The target is an antibiotic biosynthesis monooxygenase from Chloroflexota.

Target sequence: MSETGQFTVYATFLAQEGKYEQMKALCRESLALTKAAPGVQQALCLEPPKPEKPFVFISIWQAKSDFEAFLKTPAMQEFHGKTAVQKMFDTAMQEATADFYTVMDAWTPTL

Starting nanobody binder, numbered sequentially like the target: DVQLQASGGGSVQAGGSLRLSCVASQNIENVAFMGWYRQVPGSQRERVALIYFVRIIYAGSVEGRFTISRDNAKNSIYLQMNNLKPEDSAVYYCRALARGDYWGQGTQVTVSS

Predicted structure:
């Protein structure tokens, strides 16, 4: 699981009114690709509490270079190249951000 | 808020070159989606060139002739336009999608035959 010092991506995505379900589906597809990526330690796709708030995508990586390599994989290139994905960012987004963090501390319960 | 200032437009003859610049009011290092659009009066804005995460995407009509680039130290993106054609005449707008969807005022490009 996550450890101190690991690289973290915190991304937000807010679609325009009427595009909520499309954004939700894209976030789920992105998670499916992310969980297969070398070096990913954990990933979360968070649904907003209200439709006017963004989806939040959090991914924790062994190293920043693993995230950068992931973005260049054929699978991610294909995903970002899809007509539906390009149109969403072209005409139907209000917010798209990415911020980068370092895990300061982490704990996972033992069963 | 991000404010975008576009410049570098002008009049050139077909086959000529222009370089458009767009200066952002804030650091753009982490902005994942930015680029250039153009509009002819009476038409919808059309995509020209985008930086899209780690990809660069061009409209088919400009591929091989236009080059988008970014300079994070100058908070700027550029569009180098070579081998210009009359059909490239339009108002060119830069765009950044961040905490909001931000657009520059536009810069006119006019290409005469």
């Amino acid at each position: 699981m996550s450890e101190t010092g690991q690289f973290t991506v915190y991304a937000t995505f807010l679609a325009q009114e009427g595009k909520y379900e499309q954004m939700k589906a894209l976030c789920r597809e992105s998670l499916a690709l992310t969980k297969a990526a070398p070096g990913v330690q954990q990933a979360l796709c968070l649904e907003p509490p209200k439709p006017e708030k963004p989806f939040v995508f959090i991914s924790i990586w062994q190293a920043k270079s693993d995230f950068e390599a992931f973005l260049k994989t054929p699978a991610m290139q294909e995903f970002h190249g899809k007509t539906a994905v390009q149109k969403m960012f072209d005409t139907a987004m209000q917010e798209a951000t990415a911020d980068f963090y370092t895990v300061m501390d982490a704990w996972t319960p033992t069963l | 808020d991000v404010q975008l200032q576009a410049s570098g437009g002008g009049s050139v003859q077909a086959g000529g070159s222009l370089r458009l610049s767009c200066v952002a009011s804030q650091n753009i290092e982490n902005v994942a989606f930015m680029g250039w659009y153009r509009q002819v009066p009476g038409s919808q804005r059309e995509r020209v060139a985008l930086i899209y995460f780690v990809r660069i995407i061009y409209a088919g009509s400009v591929e091989g002739r236009f080059t988008i680039s970014r300079d994070n130290a100058k908070n700027s993106i550029y569009l180098q336009m070579n081998n210009l054609k009359p059909e490239d005449s339009a108002v060119y707008y830069c765009r950044a999608l961040a905490r909001g969807d931000y657009w520059g005022q536009g810069t006119q490009v006019t290409v005469s035959s």

Every structure and binding effect described here is computed, not measured.

## Positions 52 and 55

What is the predicted binding outcome of Y to A at position 52 and R to I at position 55, in the binder's CDR2? Essentially unchanged binding, so the starting design remains the incumbent, the best so far. A52 gives up tyrosine's contact with target H80. I55 loses arginine's hydrogen bonds to target Q77 but packs against L71 and H80, and binder F53 gains target F100. New packing may offset the losses.

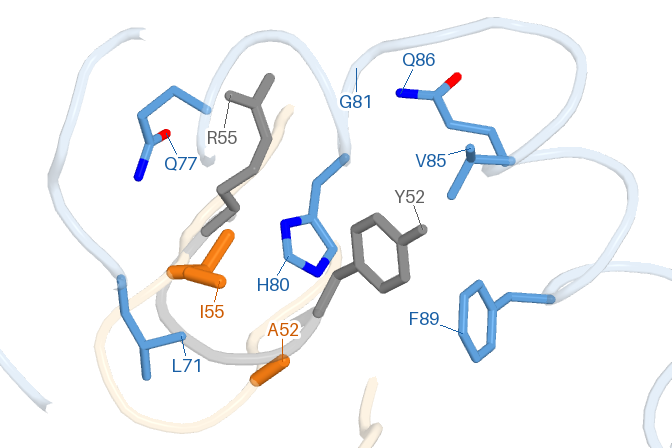
Y to A at 52 and R to I at 55 near target L71, Q77 and H80, with old side chains gray, new ones orange and target residues blue. These views use one predicted model apiece and draw its polar contacts as dashes; only those that persist from model to model count as bonds in the text.

## Positions 52 and 55 again

Does Y to A at position 52, with R to V at position 55, damage binding? It doesn't; predicted binding is stable, and the incumbent stays. Both positions let go of target H80, and V55 trades Q77 for L71. Binder F53 again gains target F100. Arginine's hydrogen bonds appear replaceable.

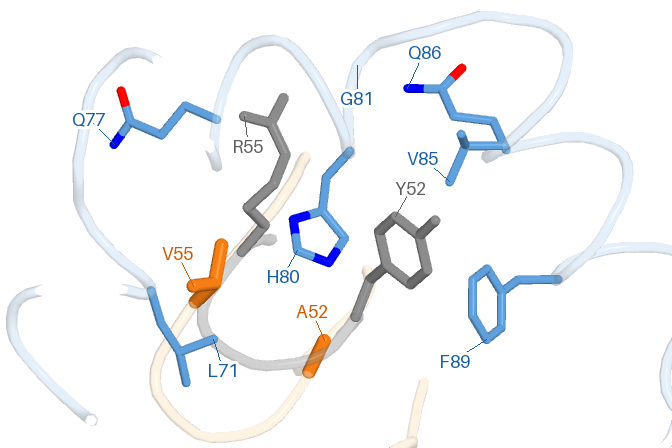
Y to A at 52 and R to V at 55 near target L71, Q77 and H80.

## Positions 99 and 101

Could R to V at position 99 and D to L at position 101, in CDR3, weaken the interaction? Yes, the prediction is far weaker, and the variant is dropped with no reliable placement on the target. In the incumbent, binder R99 forms salt bridges with target E95 and D99, which valine cannot do. Binder D101 bonds to target Q94 through its backbone, so leucine's effect is harder to judge.

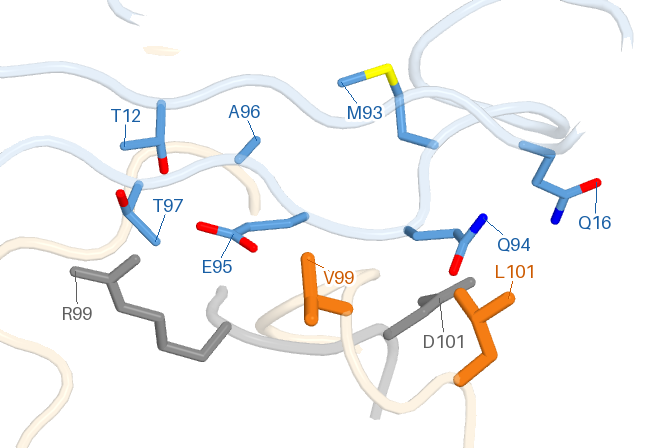
R to V at 99 and D to L at 101, overlaid on the earlier pose near target Q94, E95 and T97.

## Positions 54 and 97

How does binding respond to V to L at position 54, in CDR2, and L to Q at position 97, in CDR3? It is predicted to fall sharply, with no trustworthy complex, so neither is kept. Binder V54 rests against target L71 and K72, and binder L97 against M93, E95 and A96. Leucine may crowd the first site, or polar glutamine may suit the second poorly.

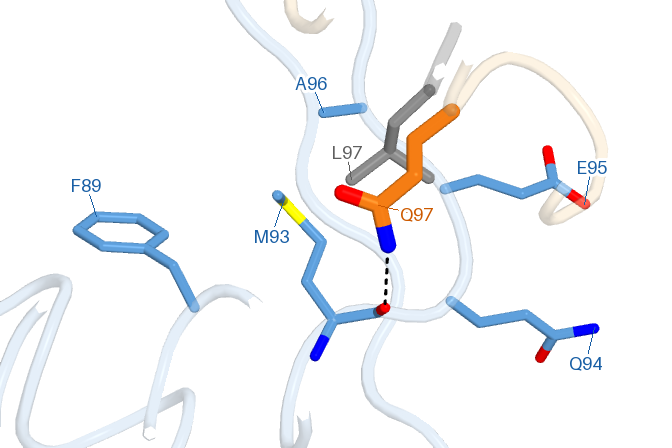
L to Q at 97 near target M93, E95 and A96.

## Positions 55 and 98

Is binding harmed by R to V at position 55 and A to H at position 98, in CDR3? It isn't; predicted binding improves, and this variant becomes the incumbent. H98 keeps alanine's backbone hydrogen bond to target A96 and adds packing on T97 of the same strand. V55 exchanges target Q77 and H80 for L71, while binder F53 gains target F100 and binder I57 gains H80. The added packing plausibly helps, though neither substitution is tested alone.

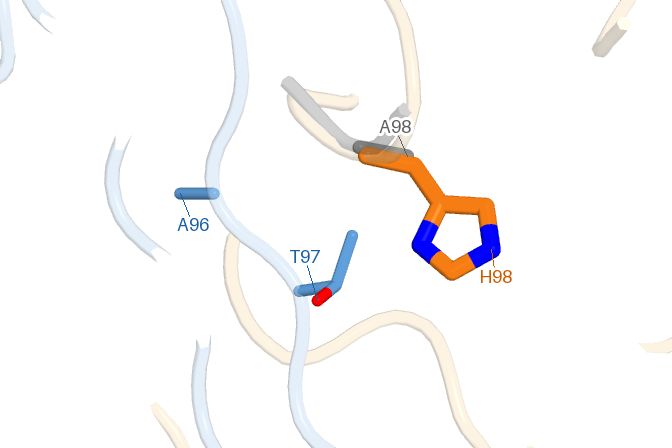
A to H at 98 beside target A96 and T97.

## Positions 30 and 33

Might N to W at position 30 and F to L at position 33, in CDR1, weaken the interaction? Yes, a large loss is predicted, and the incumbent stands. N30 grazes target A98 and D99; bulky W30 grazes only A98. L33 still meets target F89, but without an aromatic ring. Binder Y37 also loses its packing on target D90, and binder R99 its salt bridge to target E95, suggesting a wider disturbance.

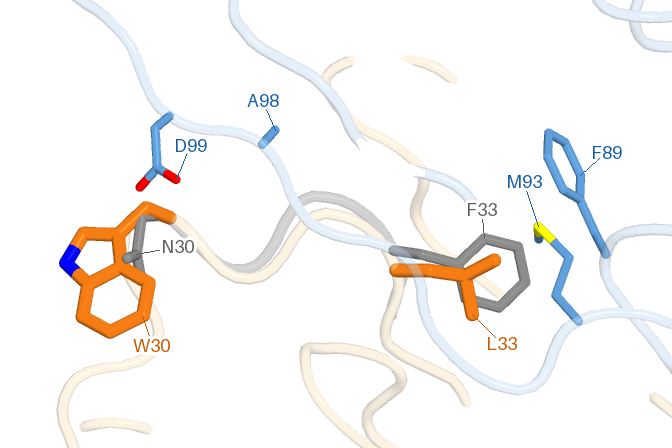
N to W at 30 and F to L at 33 near target F89, A98 and D99.

## Positions 98 and 99

What follows for binding from H to A at position 98 and R to E at position 99? Severe impairment is predicted, the binder's position is uncertain, and the variant is discarded. Alanine removes the histidine that packs on target T97. Glutamate puts negative charge where arginine pairs with target E95 and D99, so repulsion is a likely contributor.

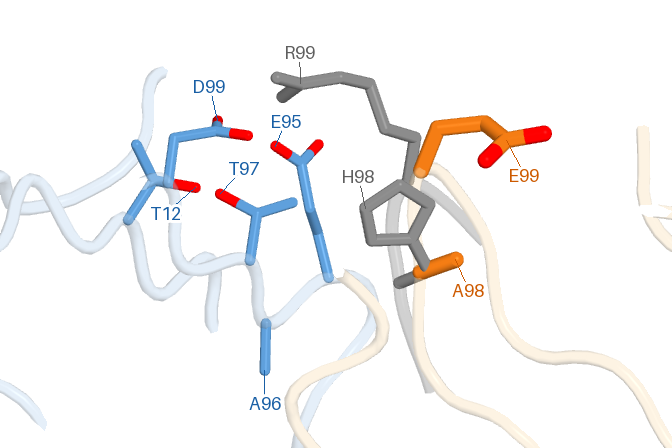
H to A at 98 and R to E at 99, overlaid on the earlier pose near target E95, T97 and D99.

## Positions 50 and 101

Do L to D at position 50, in CDR2, and D to E at position 101 damage binding? They do; predicted binding suffers badly, no dependable pose emerges, and both are rejected. Binder L50 lightly touches target D90, so aspartate could bring like charges together. Binder D101 only brushes target M93 and Q94, which says little about the longer glutamate.

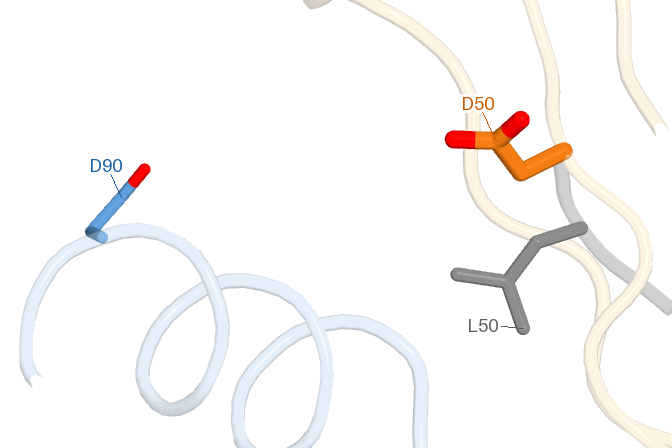
L to D at 50 near target D90.

## Positions 32 and 53

Could A to P at position 32, in CDR1, and F to L at position 53, in CDR2, weaken the interaction? Unlikely; it is expected to stay similar, and the incumbent is retained. P32 packs on target T97 and A98, where alanine only skims A98. L53 keeps target F67 and L71 but loses phenylalanine's reach to A98 and F100. The gain and loss may cancel.

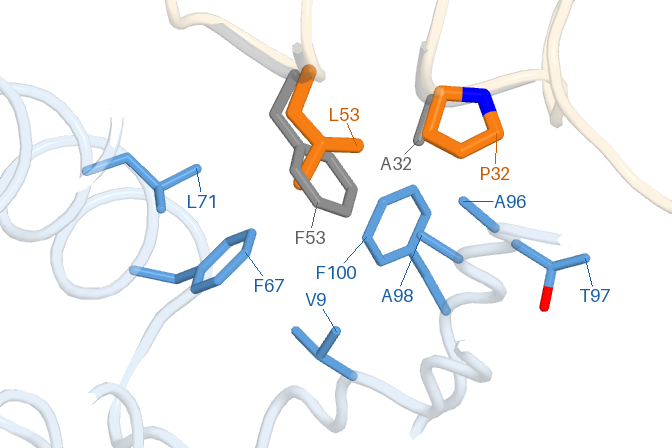
A to P at 32 and F to L at 53 among target F67, L71, T97, A98 and F100.

## Positions 54 and 97 again

What happens to binding with V to Q at position 54 and L to K at position 97? It is greatly impaired in the prediction, which finds no convincing pose, so neither carries forward. Binder V54 packs on target E68, L71 and K72, and binder L97 on M93, E95 and A96. Longer, polar replacements may spoil these fits, even with acidic E95 near the lysine.

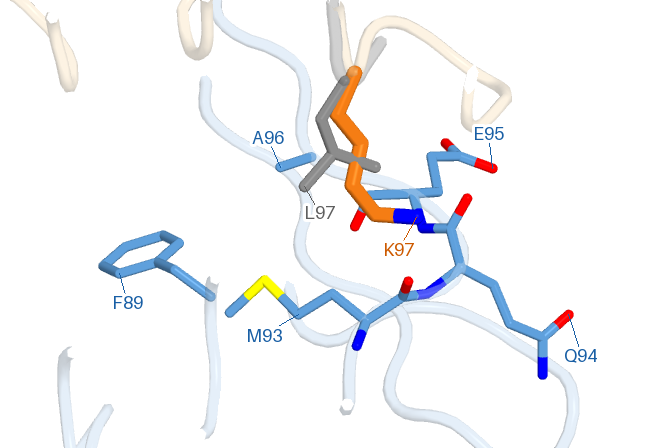
L to K at 97, overlaid on the earlier pose near target M93, E95 and A96.

## Positions 57 and 98

Does binding suffer from I to T at position 57, in CDR2, and H to Q at position 98? It does, heavily by prediction, and the variant is set aside without a credible complex. Threonine offers less hydrocarbon than the isoleucine lying against target H80. Glutamine could keep the backbone bond to target A96 but lacks the ring that rests on T97. Either could be responsible.

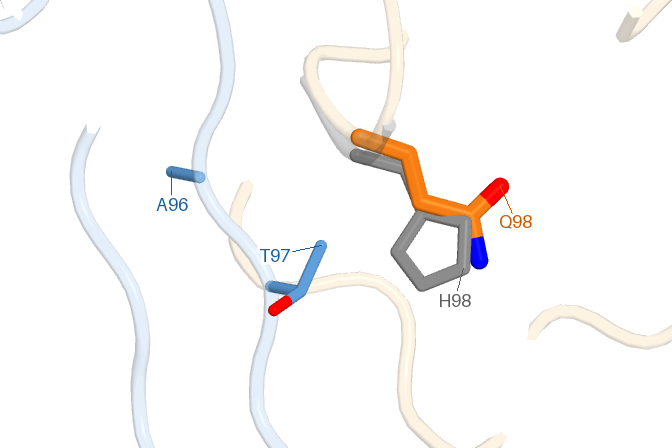
H to Q at 98 beside target A96 and T97.

## Positions 95 and 99

Would R to F at position 95 and R to L at position 99, in CDR3, weaken the interaction? Yes, it is expected to weaken greatly; docking becomes uncertain and the incumbent holds. Binder R95 hydrogen-bonds to the backbone of target F89 and lies against D90, while binder R99 pairs with target E95 and D99. Hydrophobic replacements strip two positive charges from beside an acidic surface, a plausible cause.

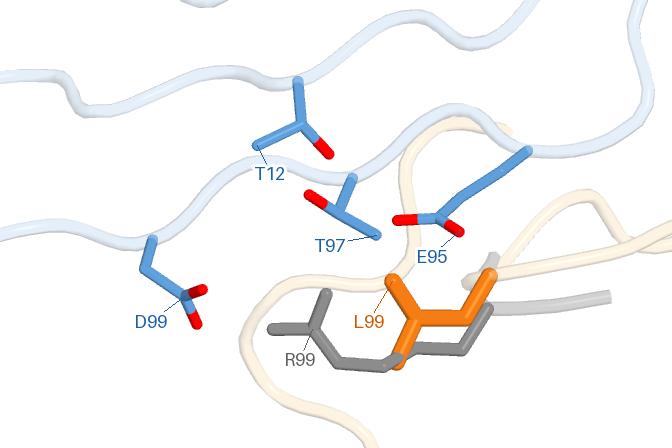
R to L at 99, overlaid on the earlier pose near target E95, T97 and D99.

## Positions 52 and 53

How does binding fare with Y to F at position 52 and F to W at position 53? Far worse in the model, with no well-defined pose, so both are abandoned. Binder Y52 packs on target H80 and F89, and phenylalanine removes only its hydroxyl. Binder F53 sits among target F67, L71, A98 and F100, where tryptophan may be too large, although the pairing leaves that unproven.

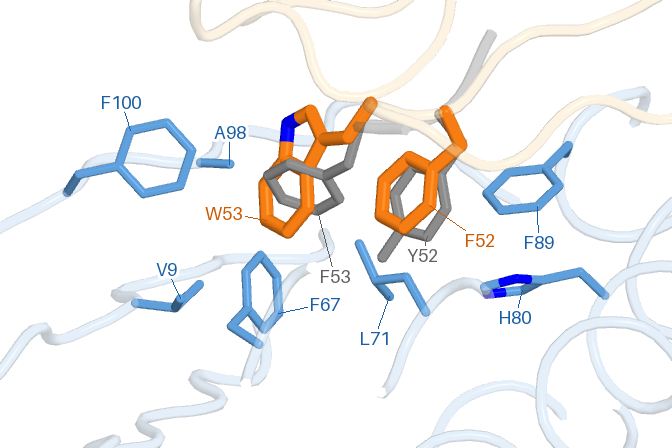
Y to F at 52 and F to W at 53 among target F67, L71, H80, F89 and F100.

## Positions 32 and 101

Do A to V at position 32 and D to N at position 101 hurt binding? They don't; predicted binding improves, making this variant the incumbent. V32 turns a glancing contact with target A98 into packing. N101 hydrogen-bonds to the backbone of target M93, perhaps because its amide can donate a bond that aspartate cannot. Binder L50, Y52 and F53 gain target F89, F13 and V9 respectively, while binder I57 leaves H80. The credit belongs to the pair.

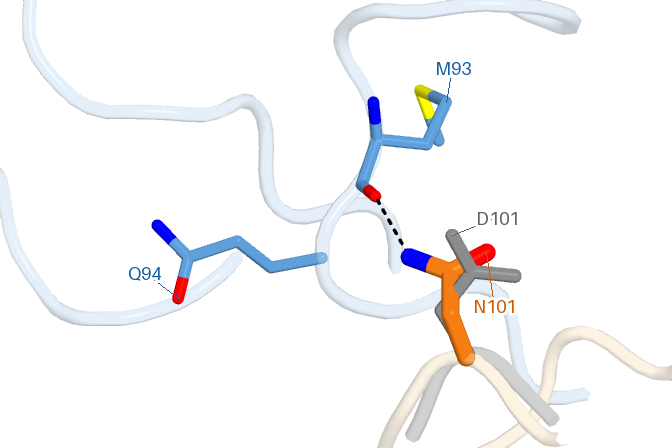
D to N at 101 beside target M93 and Q94.

## Positions 50 and 99

Could L to A at position 50 and R to F at position 99 weaken the interaction? Yes, a steep decline is predicted, and neither is adopted. A50 loses leucine's contact with target F89. F99 packs on target E95 as well as T97, arginine's only steady partner in this incumbent, but carries no charge. Binder Y52, F53 and V55 lose target F13, V9 and H80 respectively, suggesting that CDR2 loosens.

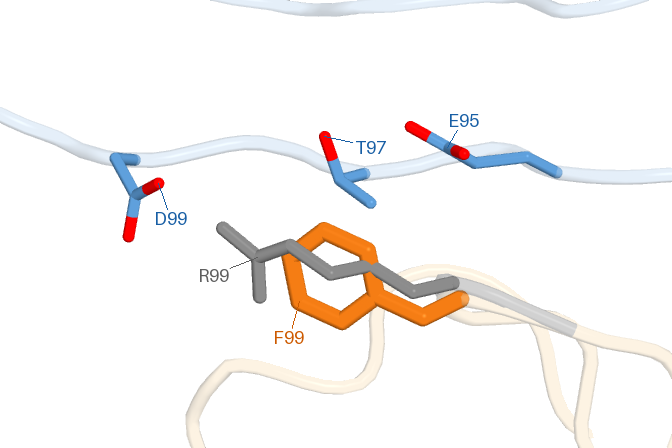
R to F at 99 near target E95, T97 and D99.

## Positions 52 and 56

What is the effect on binding of Y to A at position 52 and I to P at position 56, in CDR2? Predicted binding is impaired, and the incumbent remains. Y52 packs on target F13, H80 and F89; alanine merely grazes H80. Position 56 has no lasting target contact either way. Binder F53 loses target V9 and binder V54 loses E68, though CDR1 gains contacts. Since earlier variants tolerate A52, either tyrosine now matters more or proline distorts the loop.

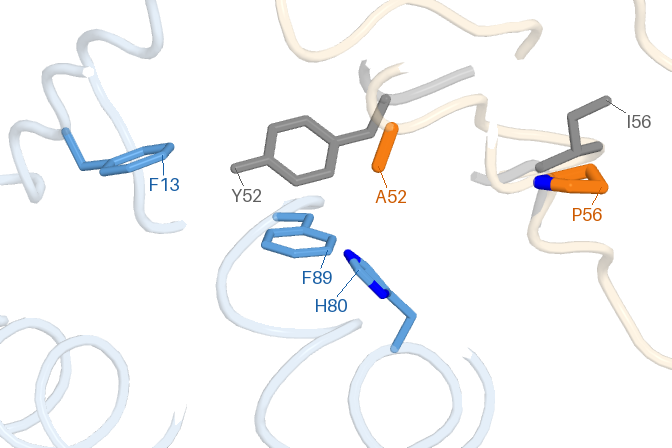
Y to A at 52 and I to P at 56 near target F13, H80 and F89.

## Positions 33 and 57

Is binding damaged by F to V at position 33 and I to T at position 57? It is; the prediction drops sharply, no reliable complex forms, and the variant is rejected. Binder F33 and I57 both pack on target F89. Shrinking one and making the other smaller and more polar probably leaves that ring poorly covered.

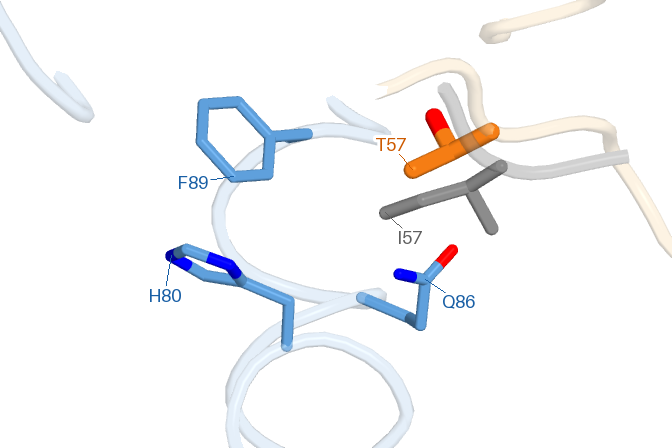
I to T at 57 near target H80, Q86 and F89.

## What the target asks for

The best design carries A to V at position 32, R to V at position 55, A to H at position 98 and D to N at position 101. Its interface is confidently modelled, and its predicted binding is far better than the starting design's.

Final sequence: DVQLQASGGGSVQAGGSLRLSCVASQNIENVVFMGWYRQVPGSQRERVALIYFVVIIYAGSVEGRFTISRDNAKNSIYLQMNNLKPEDSAVYYCRALHRGNYWGQGTQVTVSS

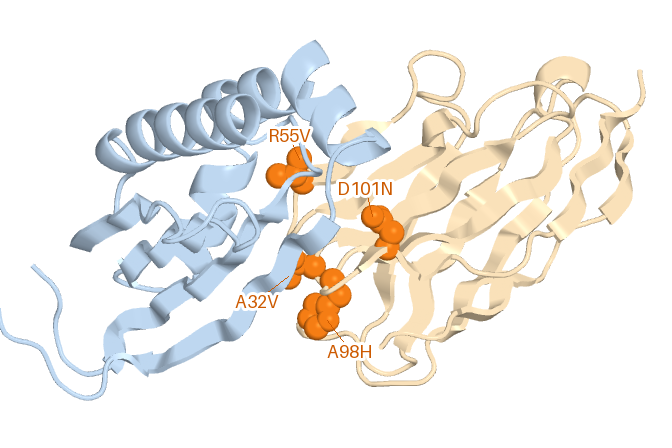
The final complex, with the target pale blue, the binder pale orange and side chains that differ from the start as orange spheres.

Because substitutions come in pairs, individual preferences are inferences. The predictions favor hydrophobic cover for target F89 from binder F33, L50, Y52 and I57. They favor phenylalanine at binder position 53, among target V9, F67, L71, A98 and F100, though leucine is tolerated alongside P32. Compact valines suit positions 54 and 55 against target L71, and position 32 against target A98.

Along the target's strand from Q94 to T97, they favor leucine at binder position 97, histidine at 98 and backbone hydrogen bonds from H98 and G100, with a neutral amide at 101 reaching target M93. Arginines at binder positions 95 and 99 suit the acidic surroundings, and framework Y37 and R47, never varied, bond to target D90 and Q86.

The predictions argue against new negative charge near target D90, E95 or D99, replacing binder R99, polar residues at 57 or 97, tryptophan at 30 or 53, and smaller side chains around target F89.